The target is a bacterial phage-related protein: MKRLPARFFRSANNVEPVKEWLKTLDREDCRIIGSDIKDVEFSFPIGLPLCRALSGYKDLWEIRSKITGGKIARVIFYISNGEMILLHGFIKKSQKTPKKEIDLAVKRQKEHQKYD

The starting binder is a nanobody (VHH), numbered sequentially along its chain: QVQLQESGGGLVQPGGSLRLSCAASGFTISSYSMRWYRQAPGEEREFVAFISQSFGTTNYADSVKGRFTISRDNGKNTLYLQMNSLKPEDTAVYFCVAWDGFYPLSWGQGTQVTVSS

All structures and binding effects here are predictions drawn from modelled interfaces, not measurements.

Against the parent sequence, at this point the starting design, F55K likely loses on binding. Phe55, in the binder's CDR2, rests on the target's loop residues Pro49 and Leu50 and strand residues Arg64 and Lys66. The lysine mutant cannot be placed with confidence, so its contacts are unknown. Plausibly it gives up a broad nonpolar face while bringing a positive charge toward basic side chains.

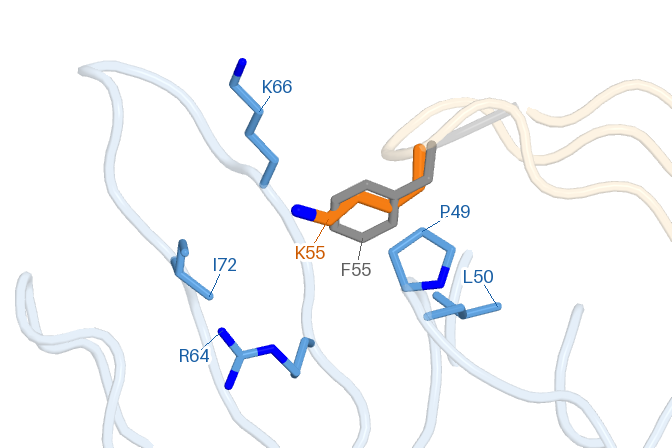
F55K near target Pro49, Leu50, Arg64, Lys66 and Ile72, with the old side chain gray, the new one orange and target residues blue. In every panel, a dashed line is a polar contact in that particular model; some don't hold up in repeat predictions, and the text doesn't count them.

The S54L mutant is predicted to be a worse binder than the parent sequence. Ser54 of CDR2 hydrogen bonds to the target's Asp36 and to the backbone of Lys66, while lying against Ser65 and Lys66. No reliable pose emerges with leucine. It has no hydroxyl to offer and is probably too bulky for this polar spot between helix and strand.

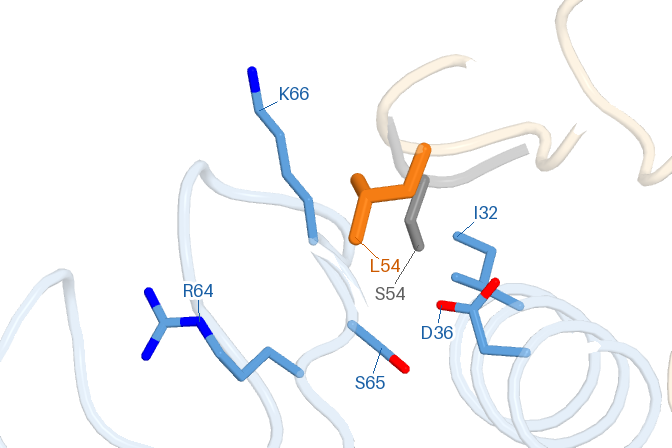
S54L beside target Asp36, Ser65 and Lys66.

Introducing F50N into the binder leaves its predicted affinity about unchanged. Phe50 of CDR2 packs against Asp39 and Ser43 on a target helix, and asparagine hydrogen bonds to both instead. Elsewhere, the backbone of binder Trp99 loses its hydrogen bond to target Ser35. The polar gains seem to offset the losses and no more, so the parent sequence stays.

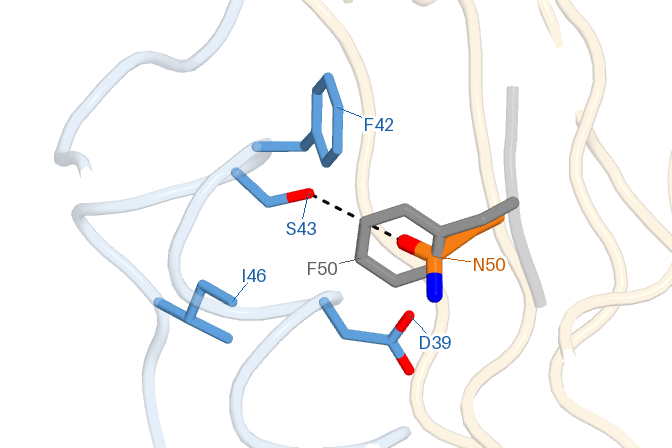
F50N with target Asp39, Phe42, Ser43 and Ile46.

Against the parent sequence, F50Y likely ties on binding. Tyrosine preserves the ring's packing on target Asp39 and Ser43, and adds hydrogen bonds to the Asp39 backbone and to Ser43. These bring no evident benefit, perhaps because a hydroxyl must shed water to form them. The edit is not kept.

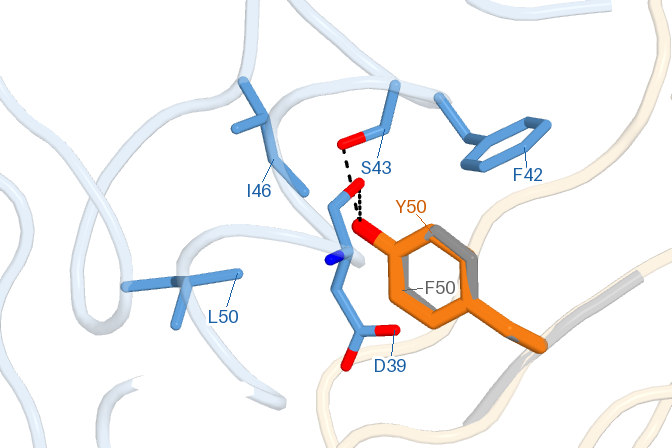
F50Y facing target Asp39 and Ser43.

The S33Y mutant is expected to bind the target less well than the parent sequence. Ser33, in the binder's CDR1, hydrogen bonds to target Asp39. The mutant's placement is uncertain, but tyrosine carries its hydroxyl much farther from the backbone, and its ring may not fit where serine reaches the helix.

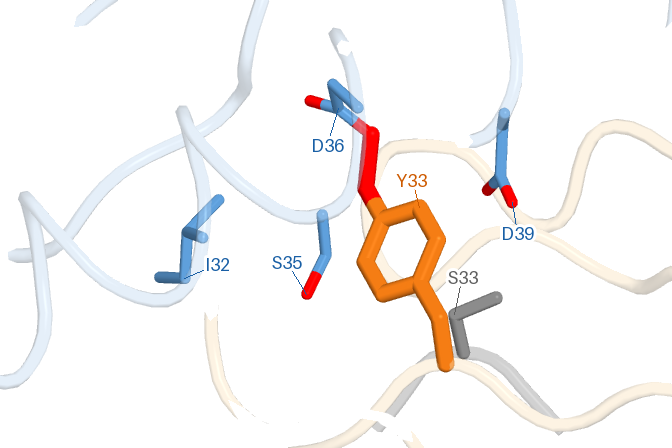
S33Y near target Ile32, Ser35, Asp36 and Asp39.

Introducing F55L into the binder lowers its predicted affinity. As with lysine, there is no trustworthy pose to compare with the phenylalanine's packing on target Pro49, Leu50, Arg64 and Lys66. Leucine is uncharged and hydrophobic, so charge repulsion cannot account for both losses. The size and flatness of the aromatic ring probably matter.

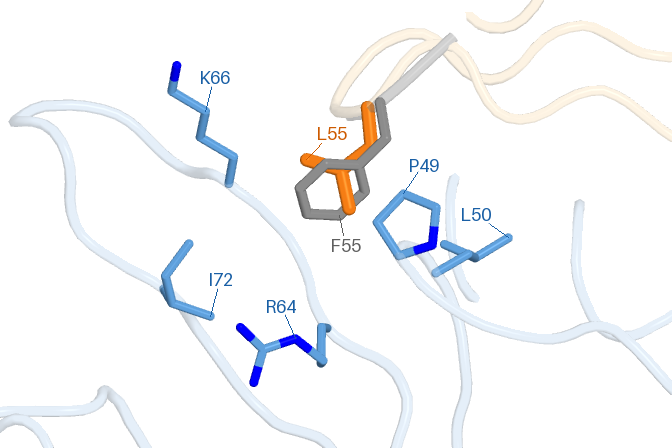
F55L among target Pro49, Leu50, Arg64, Lys66 and Ile72.

Against the parent sequence, D100H likely comes out even on binding. Asp100 of CDR3 packs on the target's helical Arg31 and forms a salt bridge with it. Histidine keeps the packing without the salt bridge, which suggests that this charge pair contributes little. Asp100 remains in the parent sequence.

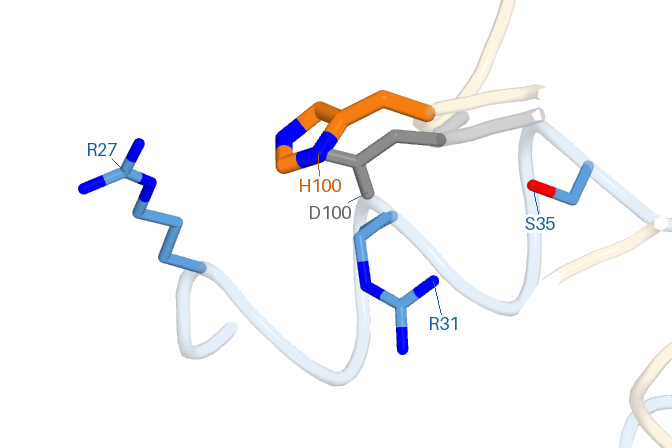
D100H beside target Arg27, Arg31 and Ser35.

The T57V mutant is predicted to be a far better binder than the parent sequence. In CDR2, Thr57 packs on target Ile46, whereas valine packs on Pro49 in the same loop. The backbone of binder Ser54 also gains a hydrogen bond to target Asp36. Valine is nearly threonine's shape, with a methyl in place of the hydroxyl, so it probably suits this nonpolar loop better and lets CDR2 settle more snugly. T57V joins the parent sequence.

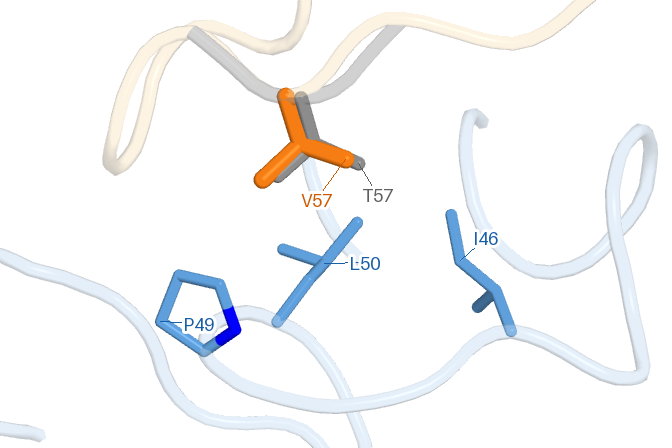
T57V with target Ile46, Pro49 and Leu50.

Introducing F102Y into the binder decreases its computed affinity. Phe102 of CDR3 sits against target Leu22, Gly34, Ile37 and Lys38. Of these, tyrosine keeps only Lys38, and instead packs on Glu41 and hydrogen bonds to Lys2 and Glu41. Binder Phe47 loses its contact with target Phe42, and the backbones of binder Trp99 and Gly101 lose hydrogen bonds to target Ser35. The hydroxyl appears to draw the ring out of a nonpolar site and unsettle the surrounding interface.

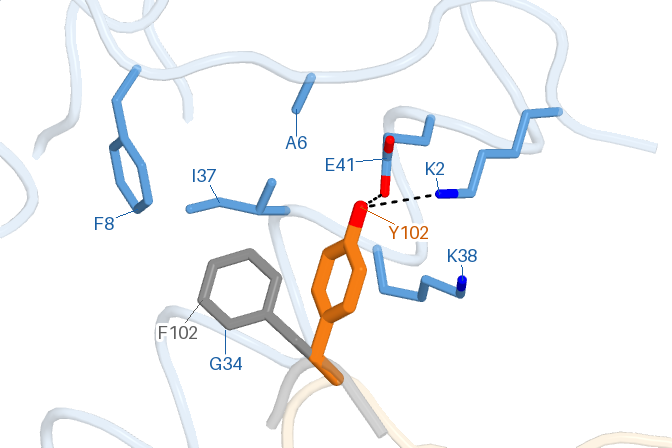
F102Y near target Lys2, Gly34, Ile37, Lys38 and Glu41.

Against the parent sequence, which now carries Val57, F55K likely loses on binding by a wide margin. In this background, binder Phe55 covers target Pro49, Arg64, Lys66 and Ile72. Lysine again yields no dependable pose. The result supports the reading that this patch needs a broad ring, which a flexible, charged chain cannot replace.

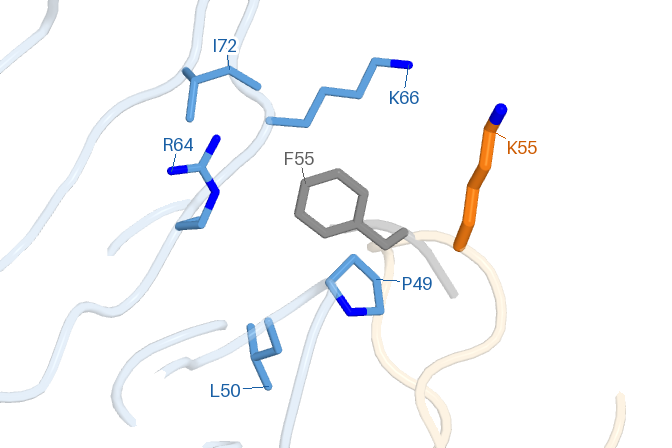
F55K in the Val57 background, with target Pro49, Arg64, Lys66 and Ile72.

The S31N mutant is predicted to bind about as well as the parent sequence. The binder's Ser31, in CDR1, hydrogen bonds through its backbone to the target's Arg31, and asparagine does the same. A main-chain contact need not depend on the side chain, which probably explains the tie. Serine is retained.

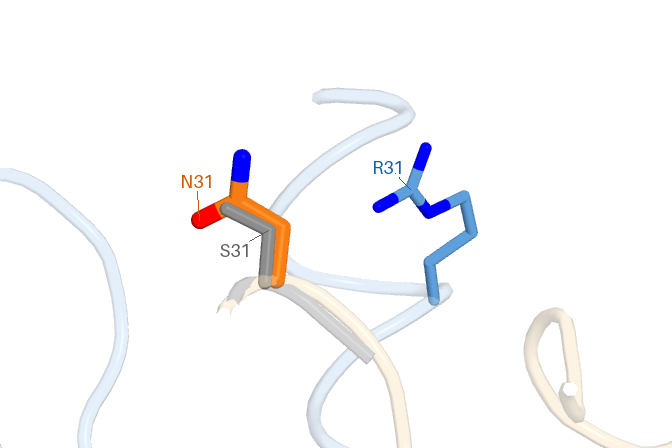
S31N next to target Arg31.

Introducing R35Q into the binder sharply reduces its predicted affinity. Arg35 of CDR1 forms a salt bridge with target Asp39, hydrogen bonds to the Lys38 backbone and packs on Phe42. Glutamine manages only a hydrogen bond to Asp39. Binder Gln53 gains a hydrogen bond to target Arg31, but Gly101 loses its backbone-to-backbone bond with target Ser35 and Phe102 loses touch with target Leu22. Charge and packing disappear together, so this mutant alone cannot say which matters more.

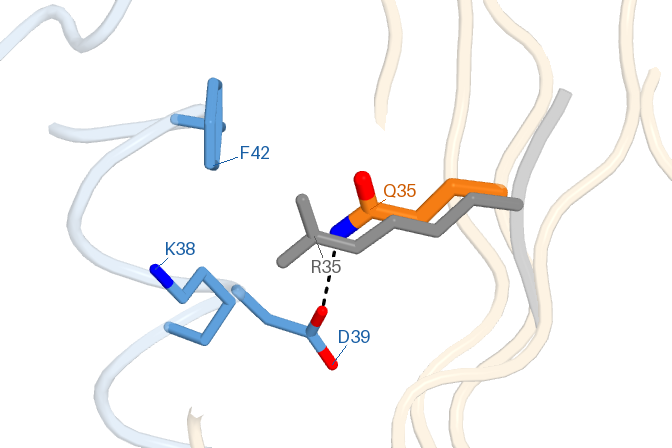
R35Q facing target Lys38, Asp39 and Phe42.

Against the parent sequence with Val57, F50Y likely loses heavily on binding. As before, the tyrosine keeps the packing on target Asp39 and Ser43 and adds hydrogen bonds to the Asp39 backbone and Ser43. These contacts do not explain the loss. The two comparisons differ only by T57V, so an edit that looks neutral in one background cannot be assumed neutral in another.

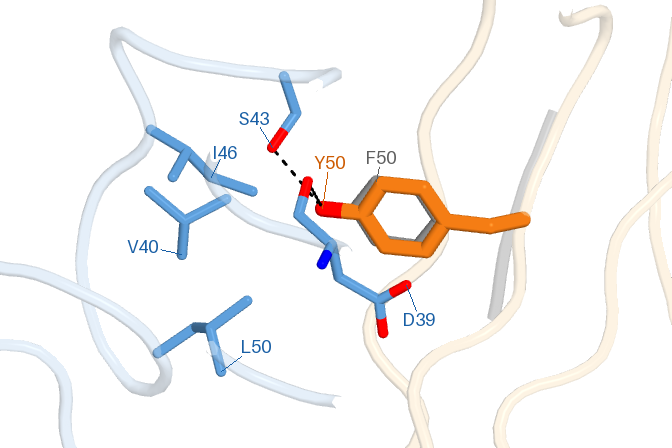
F50Y in the Val57 background, with target Asp39, Val40, Ser43, Ile46 and Leu50.

The N59Y mutant is expected to be a better binder than the parent sequence. Asn59 of CDR2 packs only on target Ser43, while tyrosine keeps that contact and extends to Ile46. The larger ring probably helps by covering nonpolar surface that binder position 57 stopped contacting when it became valine. N59Y is carried forward alongside T57V.

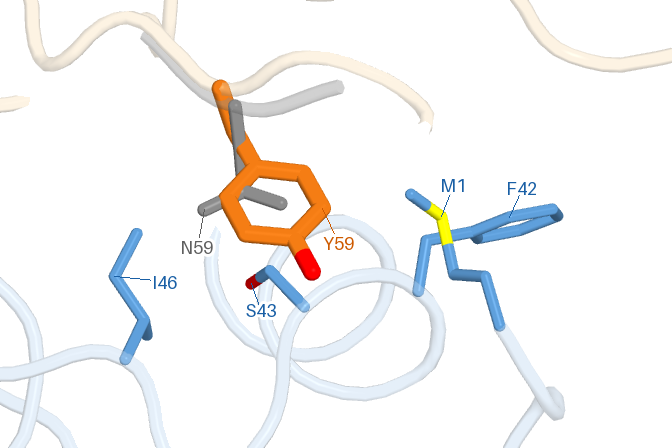
N59Y beside target Phe42, Ser43 and Ile46.

Introducing R35M into the binder leaves its modelled affinity roughly where it was. Methionine gives up the arginine's salt bridge to target Asp39 and its hydrogen bond to the Lys38 backbone, but packs on both Asp39 and Phe42. Binder Gly101 also loses its hydrogen bonds to target Ser35, and Phe102 its contact with target Lys38. Set beside glutamine, though in a different background, this suggests that a long side chain reaching Phe42 matters more than the charge. Arg35 stays.

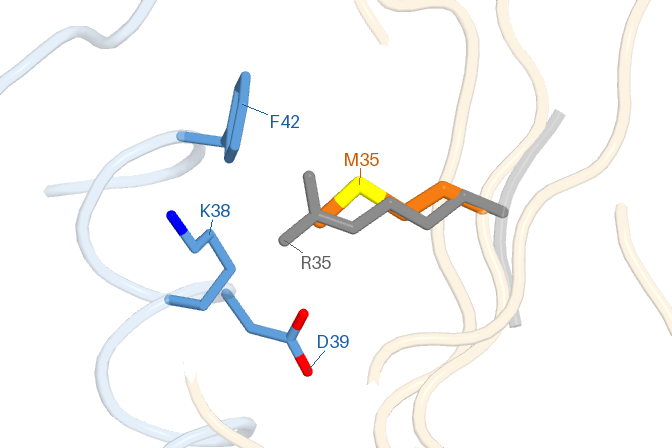
R35M with target Lys38, Asp39 and Phe42.

Against the parent sequence, G101K likely loses a great deal on binding. Gly101 of CDR3 hydrogen bonds through its main chain to target Ser35, including that residue's backbone. Lysine keeps a bond to Ser35 but not the backbone-to-backbone one, and packs on target Arg31. Binder Arg35 loses its bond to the target's Lys38 backbone, Ser54 its backbone bond to Asp36, and Phe102 its contact with Leu22. Such scattered losses suggest that a long, positive side chain beside Arg31 shifts the binder's seating on the helix.

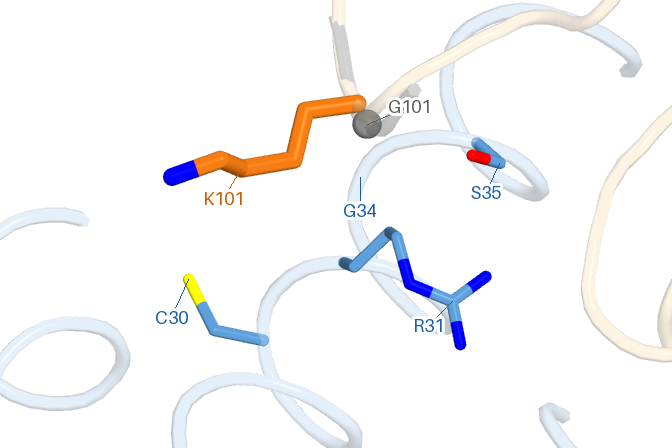
G101K near target Cys30, Arg31, Gly34 and Ser35.

The Q53V mutant is predicted to bind the target better than the parent sequence. In CDR2, glutamine and valine both pack on target Ile32, and a compact hydrophobic side chain is plausibly the better partner for isoleucine. The gain comes even though binder Asp100 loses its salt bridge to target Arg31 and Gly101 its backbone-to-backbone bond with target Ser35, so neither appears essential. Q53V enters the parent sequence.

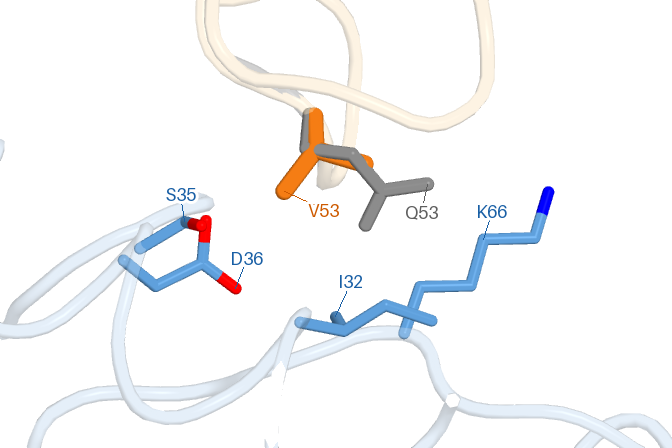
Q53V with target Ile32, Ser35, Asp36 and Lys66.

Introducing S52D into the binder weakens its predicted affinity. Ser52 of CDR2 only grazes target Asp36, Asp39 and Leu50, while aspartate puts a negative charge close to Asp36. Binder Ser54 loses its backbone hydrogen bond to that same residue. Phe55 picks up packing on target Leu50 and Ser65, but this apparently cannot make up for the repulsion and the lost bond. Serine stays.

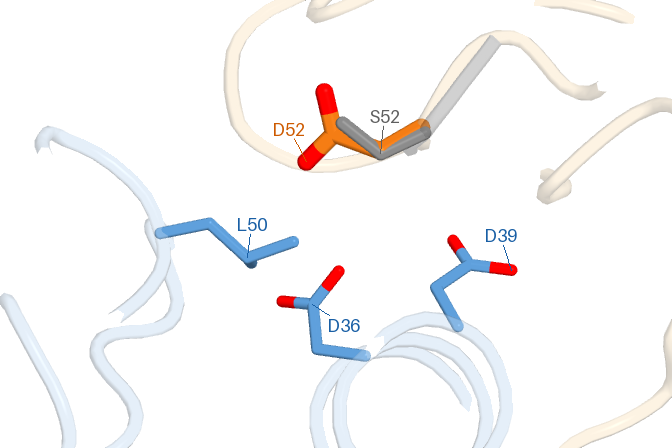
S52D near target Asp36, Asp39 and Leu50.

The best design overall is Q53V/T57V/N59Y, with a confidently modelled interface and far better predicted binding than the starting nanobody: QVQLQESGGGLVQPGGSLRLSCAASGFTISSYSMRWYRQAPGEEREFVAFISVSFGVTYYADSVKGRFTISRDNGKNTLYLQMNSLKPEDTAVYFCVAWDGFYPLSWGQGTQVTVSS

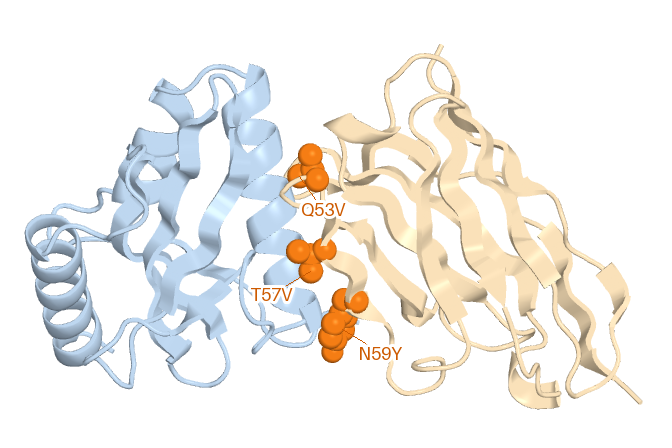
The whole final complex, with the target pale blue, the binder pale orange and the side chains that differ from the start as orange spheres.

For this target, the predictions favor nonpolar packing from CDR2 around a small polar anchor. Valine at binder position 57, against target Pro49, gives the largest gain. Valine at 53 suits target Ile32, and tyrosine at 59 covers target Ser43 and Ile46, also hydrogen bonding to Arg3 in the final model. Position 55 needs its phenylalanine across target Pro49, Arg64, Lys66 and Ile72. The anchor is Ser54, bonded to target Asp36 and the Lys66 backbone.

Along the target's helical face, the predictions favor a small hydrogen-bonding residue at binder position 33 for Asp39, and a long side chain at 35, arginine or methionine, that reaches Phe42. In CDR3 they favor glycine at 101 beside target Ser35, and phenylalanine at 102, which in the final model lies on target Phe8, Leu22, Gly34 and Ile37. Binder positions 31 and 100 each tolerate the substitution tried, and a salt bridge to target Arg31 looks optional.

The edits to avoid, by these predictions, are bulky side chains at binder positions 33 and 54, lysine or leucine at 55, glutamine at 35, lysine at 101, and a negative charge at 52 next to target Asp36. Tyrosine in place of phenylalanine is disfavored at 102 and, once Val57 is present, at 50. At both, the added hydrogen bonds bring no predicted gain.